Side-chain swaps in a minibinder against a Penaeus C-type lectin

A lone tryptophan, set in a loop beside a histidine, marked one edge of the site on the target, a C-type lectin from Penaeus shrimp. Much of the remaining site ran along a target helix. All structures here were computed, and whether a swap strengthened, weakened or maintained binding was also calculated, not measured.

Target sequence: MLTHLAIFALVAVSISGQPLQGRSQKTELLVAVGILEEQVQDVKQKVIALPNSGALCPYPYKQVLDECFYLSKVKLNWNQARQYCQGMQGDLATPRNVYALKSFVIDTAAEVTEAWLGATDQSSEGTWNWLDGRPVASDWAGGQPDDAGGNEDCLDLRTKWHPTLNDYQCGVAQHFVCQYNA

Starting minibinder, 66 residues: MRDAYLAALHVLERQRDRARYALKHGEYGSYDPPSDENAAILAPFSPEERASFRRAMRLLRSGRSL

Modelled complex:
């Protein structure tokens, strides 16, 4: 649904000779995004209002919903990144909501477009589990896991993609996301 | 209740991310949000909240019916 005033004004202008159908489709999508954004914010406020299990994140971790994440300032390969996160009383991130994490990465450092997350198929080829044991069942970018290197792929977040998850060669140095293990 | 809200947030943020992607890439009429998750997400919401979500989804779908 378009705003009442915008639709009314556009119809009046189109009497002067300008068709507006293409603008209407874009406007409808913009309205839907706005409704979804408001719904997201409303539900976030409901979560914040619930009794919390005491969840201040220790510096330098930042809170995203019920989880604590840190976006690295350095680039490391997947194994080195995991060791770095373990040295910070955490591990590579295993987010319950990858899109909330994606927003966190974009908001923290817009120039970071790829980041290692806590999943790999190194122990069992083609089998992708988060480090906490849950399967990586959804949110793969189109083309699904692409075993382009043959073996030993690791999971990264691609902030410019939807769906946002990708498999990539574990030896490449990238930014990464740590998660605090409270 | 917290877990239900967190699950709903995951679905809502996924849908928002998909819609933003479609907007950024000029895919205004081809966006088709998946409906397979909507039944599970709506259970903890009030009738008013469910109506708002369904309205957003109808609006996204209506851009394809030309």
């Amino acid at each position: 649904m378009l705003t009442h005033l915008a639709i009314f004004a556009l119809v009046a202008v189109s009497i002067s000779g300008q068709p507006l159908q293409g603008r209407s489709q874009k406007t409808e999508l913009l309205v839907a995004v706005g409704i979804l954004e408001e719904q997201v914010q409303d539900v976030k406020q409901k979560v914040i209002a619930l009794p919390n299990s005491g969840a201040l994140c220790p510096y330098p971790y930042k809170q995203v919903l019920d989880e604590c994440f840190y976006l690295s300032k350095v680039k490391l390969n997947w194994n080195q990144a995991r060791q770095y996160c373990q040295g910070m009383q955490g591990d590579l991130a295993t987010p319950r909501n990858v899109y909330a994490l994606k927003s966190f990465v974009i908001d923290t450092a817009a120039e970071v477009t790829e980041a290692w997350l806590g999943a790999t198929d190194q122990s069992s080829e083609g089998t992708w589990n988060w480090l906490d044991g849950r399967p990586v069942a959804s949110d793969w970018a189109g083309g699904q896991p692409d075993d382009a290197g043959g073996n030993e792929d690791c999971l990264d977040l691609r902030t410019k993609w939807h769906p946002t998850l990708n498999d990539y060669q574990c030896g490449v140095a990238q930014h990464f996301v740590c998660q605090y293990n409270a | 209740m917290r877990d239900a809200y967190l699950a709903a947030l995951h679905v809502l943020e996924r849908q928002r991310d998909r819609a933003r992607y479609a907007l950024k890439h000029g895919e205004y009429g081809s966006y088709d949000p998946p409906s397979d998750e909507n039944a599970a997400i709506l259970a903890p919401f009030s009738p008013e909240e469910r109506a708002s979500f369904r309205r957003a989804m109808r609006l996204l779908r209506s851009g394809r019916s030309l």

The binder met the target mainly through its first and third helices. Each round was built on the template, meaning the best design up to that point.

Round 1 combined D17→V, Y21→V and Y28→E, and ranked far worse than the start. In the first helix, D17 had formed a salt bridge with target K102 and a hydrogen bond with H162, while Y21 lay against target W161 and H162. Loop residue Y28 had rested on target Q25, K26 and L29. The variant could not be placed reliably, and no single swap could be blamed.

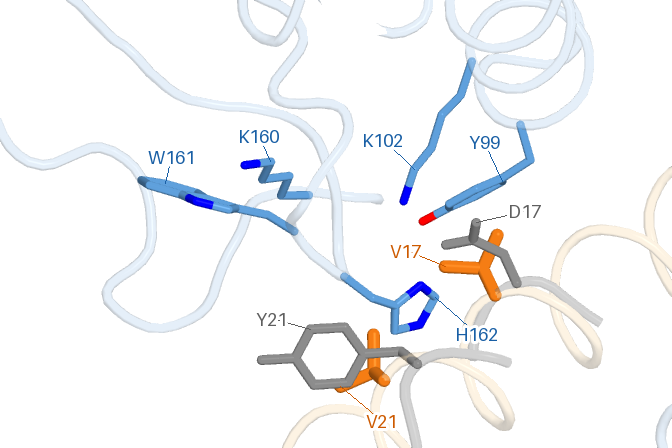
D17→V and Y21→V are overlaid on the earlier pose, with old side chains gray, new ones orange, and target Y99, K102, W161 and H162 blue. Only one of the repeated predictions is pictured each time, with dashes for its possible hydrogen bonds; the text goes by what most predictions agree on, which may be fewer bonds.

Round 2 tried R18→G, for a predicted gain. The first-helix arginine had packed against target H162 and hydrogen-bonded to it, whereas glycine hardly reached it. Binder Y5 picked up target V47 and binder F45 met target K46, though binder E13 lost its salt bridge to target K44. Removing a long side chain may have let the helix settle differently. G18 was carried forward.

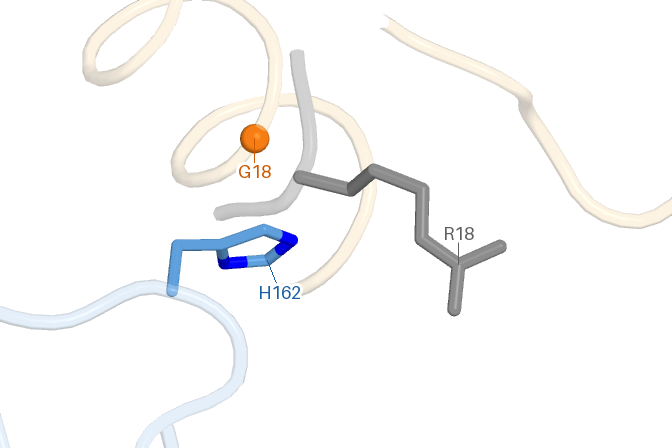
R18→G is shown beside target H162.

With L60→V, round 3 was predicted to bind far more weakly. Either side chain lay on target A32 from the third helix, but the binder shifted. Its Y5, L9 and H10 lost target V47, L65 and N97 respectively, and its D3 came near the like charge of target D66. Leucine's extra reach may have helped set the binder's angle, and it stayed.

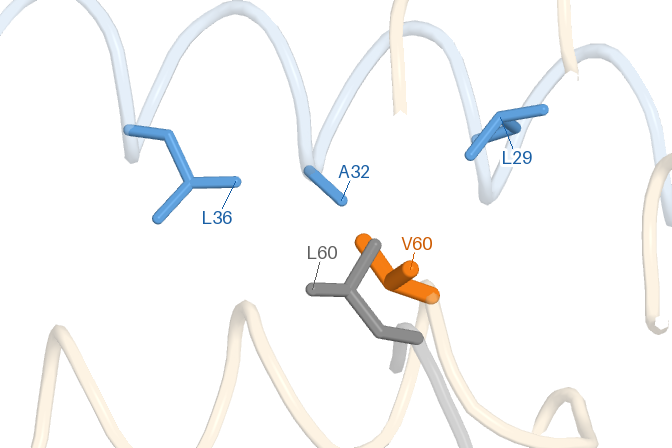
L60→V appears with target L29, A32 and L36, the old binder overlaid on the new pose.

Round 4 introduced G63→A, which was expected to enhance affinity. In the third helix, glycine had offered only a backbone hydrogen bond to target Q25. Alanine kept that, added a backbone bond to target E28, and packed against Q25 and L29. Its methyl group probably filled a small gap while steadying the helix. This design became the template.

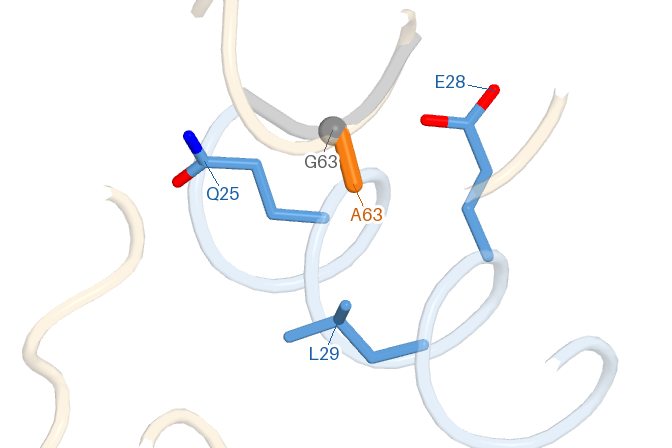
G63→A is shown with target Q25, E28 and L29.

In round 5, E13→V brought a large predicted loss. Midway along the first helix, glutamate had touched target V40 and A100 and hydrogen-bonded to N97. Valine met target V40 and Y99 only, and binder D17 lost its salt bridge to target K102. A short, branched side chain seemed unable to span the gap to N97 and A100, and the swap was dropped.

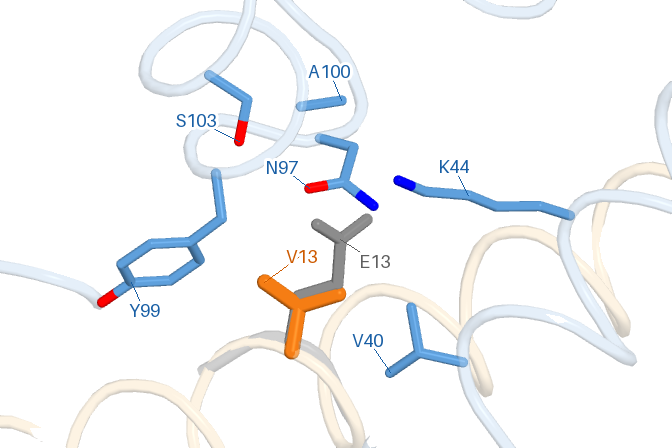
E13→V is drawn among target V40, N97, Y99 and A100.

Round 6, S30→D, ranked worse. This binder loop position only grazed the target, at H162 before and P163 afterward, while nearby binder Y28 lost its contact with target Q25. The new charge may have disturbed the loop, but the contacts explained little. Serine remained.

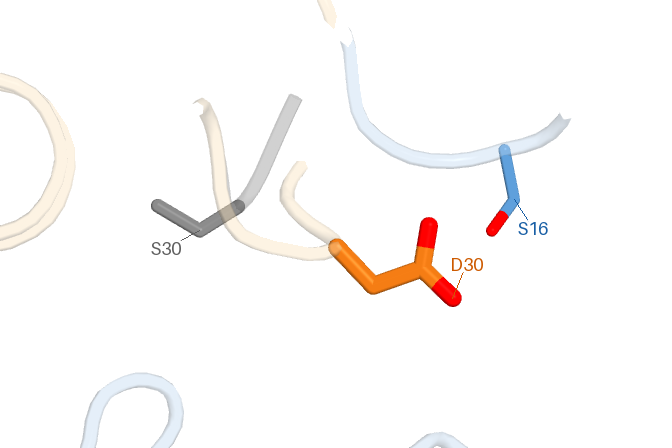
S30→D is shown with target S16.

Round 7 made Q15→N and left predicted binding about the same. From the first helix, either amide merely brushed target L36, which may be why its length mattered little. Binder L12 gained target V40, and binder R14 lost a hydrogen bond to target Y99. The template kept glutamine.

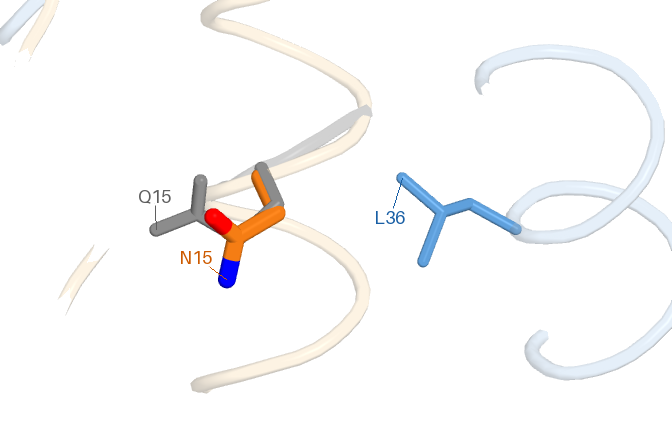
Q15→N appears next to target L36.

The swap in round 8, L9→F, was expected to reduce affinity. The first-helix leucine sat among target V40, V43, K44 and L65. Phenylalanine kept these and reached A100, but binder Y5 came away from target V43 and V47, and binder H10 from target Y99. The ring was probably too bulky to fit without displacing its neighbors, and it was not kept.

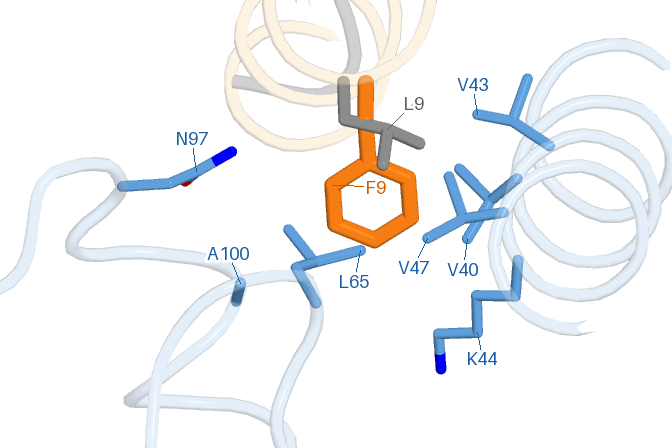
L9→F is drawn among target V40, V43, K44, L65 and A100.

Round 9 grouped D3→E, E13→Y and D17→F, all in the first helix, and gave a large predicted loss. D3 had no lasting target contact, but E13 had hydrogen-bonded to target N97 and D17 had paired with target K102. No dependable model of the complex emerged, leaving the swaps' separate effects unknown. The template stood.

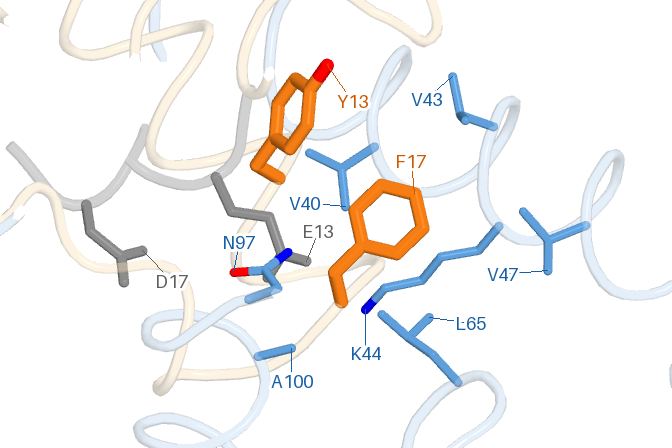
E13→Y and D17→F are overlaid on the earlier pose, with target V40, K44, N97 and A100.

After R2→Q in round 10, the design ranked far worse. At the start of the first helix, both residues lay against target L50. Farther along, binder Y5 lost target V43, binder R14 its hydrogen bond to target Y99, and binder D17 its salt bridge to target K102. Arginine had paired with target D66 in the starting design, so its charge may have mattered, though the local contacts did not explain the drop. R2 was retained.

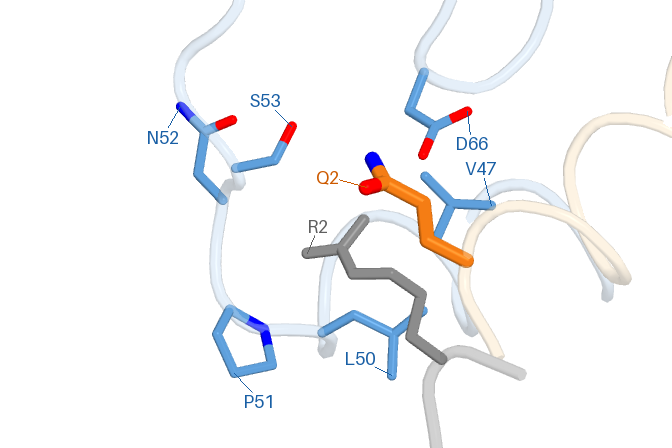
R2→Q is shown with target L50, P51, N52 and D66.

Round 11 put A4→E together with E13→Y and D17→F, and was predicted to bind far more weakly. A4, in the first helix, had no regular partner on the target. As in round 9, the side chains that bonded to target N97 and K102 were replaced by rings, and the binder's placement became uncertain. That cast suspicion on the shared swaps without separating them. Nothing was carried forward.

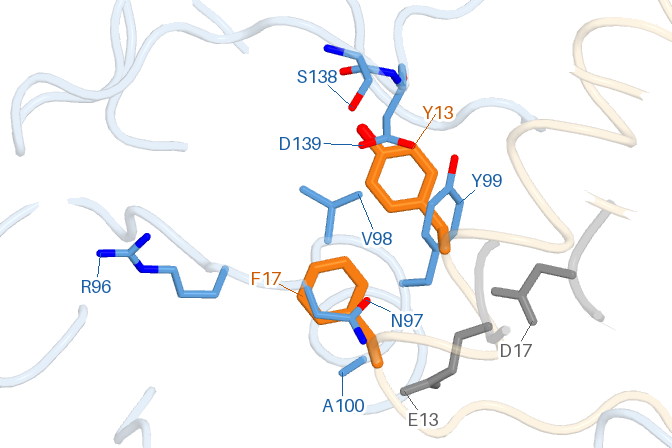
E13→Y and D17→F are overlaid on the earlier pose, with target N97, Y99, A100 and D139.

Round 12 tested L59→R, which was expected to reduce affinity sharply. From the third helix, leucine had covered target E28, V31 and A32, while arginine only skimmed I35. Binder Y5, H10 and E13 also lost some packing. A long, charged side chain probably suited this mostly nonpolar patch poorly, and leucine stayed.

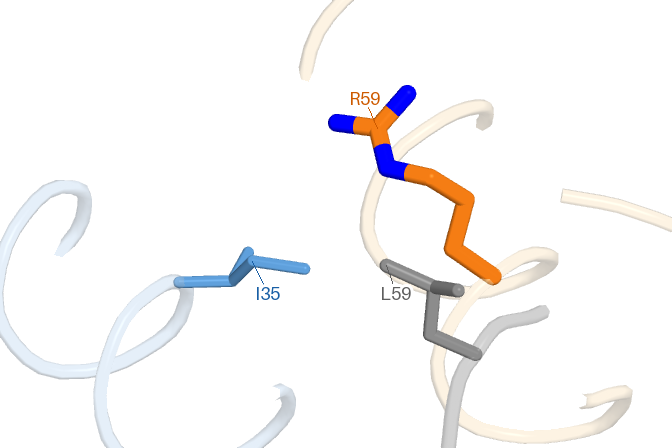
L59→R appears with target I35, the old binder overlaid on the new pose.

Round 13 combined A7→R, E13→Y and P44→V, and ranked better. Y13 lay against target V40, N97, Y99 and A100, its ring bridging the long target helix and the surface beside it. Position 7 in the first helix had no lasting contact before or after, and V44 in the second helix only grazed target K46. Elsewhere, binder R2 gained a hydrogen bond to the backbone of target N52. Tyrosine looked the likeliest contributor, though this round alone could not show it. All three swaps entered the template.

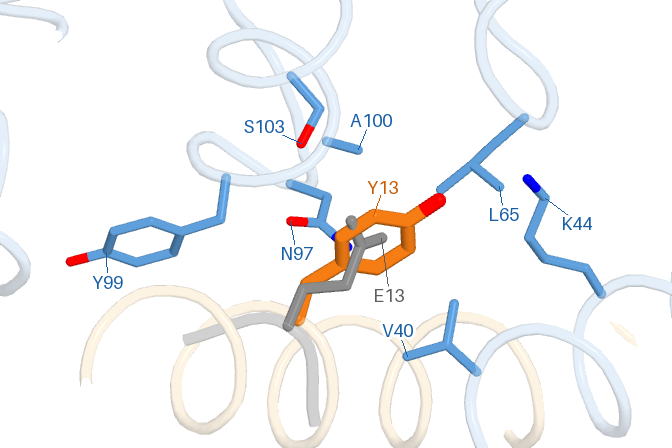
E13→Y is drawn among target V40, N97, Y99 and A100.

Round 14 applied Y13→E alone, and the predicted loss was large. Glutamate kept target V40 and formed a salt bridge with K44, but gave up N97, Y99 and A100. Binder R2, L9 and H10 lost contacts too. This isolated the value of tyrosine in this template and suggested that broad packing counted for more here than a charge pair. Y13 stayed.

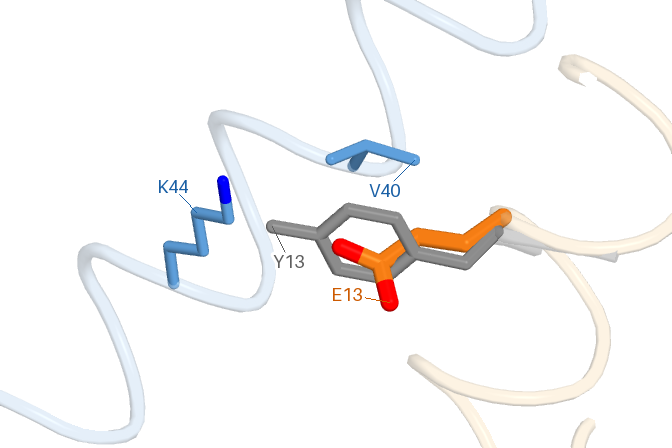
Y13→E appears with target V40 and K44, the old binder overlaid on the new pose.

In round 15, Y13→D, D17→P and A63→L together ranked far worse. The swaps removed the ring lying on target Y99 and A100, the acid paired with target K102, and the small side chain against target Q25 and L29. Proline may also have distorted the first helix. With no trustworthy pose, these causes could not be told apart, and the template was unchanged.

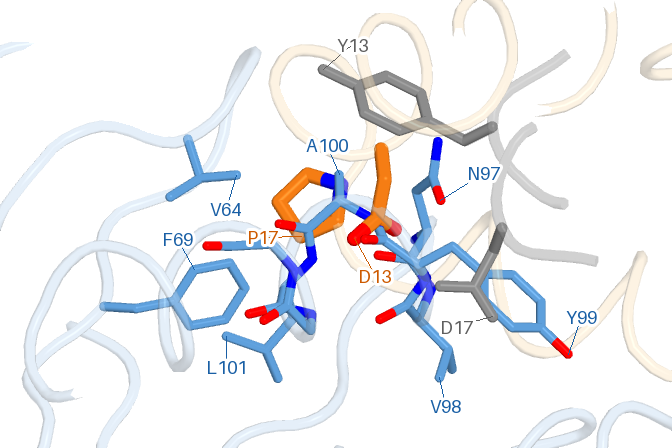
D17→P and Y13→D are overlaid on the earlier pose, with target N97, Y99, A100 and K102.

Round 16 made A19→S and was predicted to bind far more weakly. The first-helix alanine had only brushed target L29 and V33, yet the serine variant found no reliable placement. Such light contacts did not explain the result, although a hydroxyl might have upset the helix or its nonpolar surroundings. Alanine was kept.

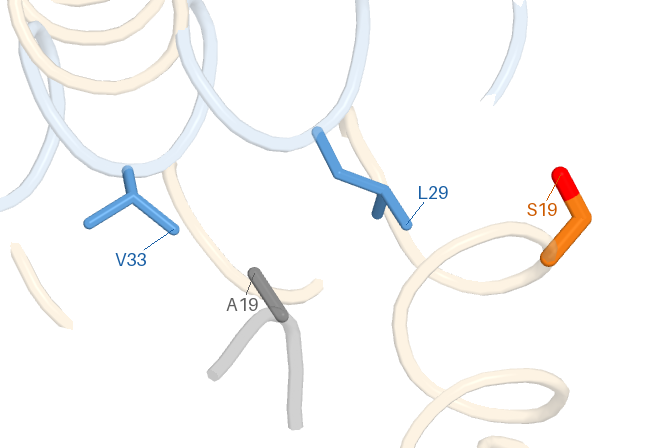
A19→S is overlaid on the earlier pose, beside target L29 and V33.

Round 17 joined L6→Y, R20→W and L59→R, for a large predicted loss. In the first helix, Y6 kept target L65 and D66, added V47 and hydrogen-bonded to D66. W20 still lay on target V33 but lacked arginine's salt bridge to E37. R59 had no lasting hold on the target. Given round 12, L59→R may have been enough to cause the drop, so the other swaps could not be judged. None was adopted.

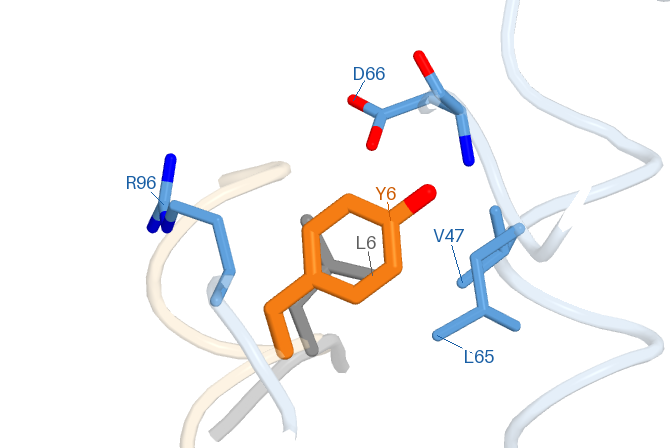
L6→Y is shown with target V47, L65, D66 and R96.

The best design overall came from round 13. It carried A7→R, E13→Y, R18→G, P44→V and G63→A, ranked far better than the start, and had a confidently predicted interface.

Final sequence: MRDAYLRALHVLYRQRDGARYALKHGEYGSYDPPSDENAAILAVFSPEERASFRRAMRLLRSARSL

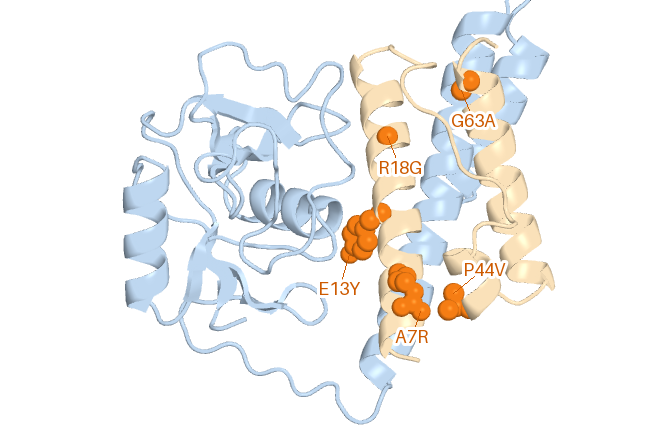
The whole final complex shows the target in pale blue, the binder in pale orange, and side chains that differ from the start as orange spheres.

The predictions favored a binder that laid well-fitted nonpolar side chains along the target helix. Binder Y5 and L9 covered the stretch from target V40 to V47, with leucine preferred to phenylalanine at 9. Binder positions 59 and 60 favored leucine near target A32, and position 63 favored alanine over glycine against target Q25 and L29. At binder position 13, tyrosine did best, reaching from target V40 to N97, Y99 and A100. At 18, glycine outranked arginine beside target H162.

The favored design also kept binder Y21 against target W161, along with salt bridges from binder D17 to target K102, binder R16 and R20 to target E37, and binder R14 to target D139. Every variant lacking D17 lost a reliable pose, although that residue was never changed alone. The predictions argued against valine at binder positions 13 or 60, arginine at 59, glutamine at 2, serine at 19 and aspartate at 30, and against added bulk that won a local contact at its neighbors' expense.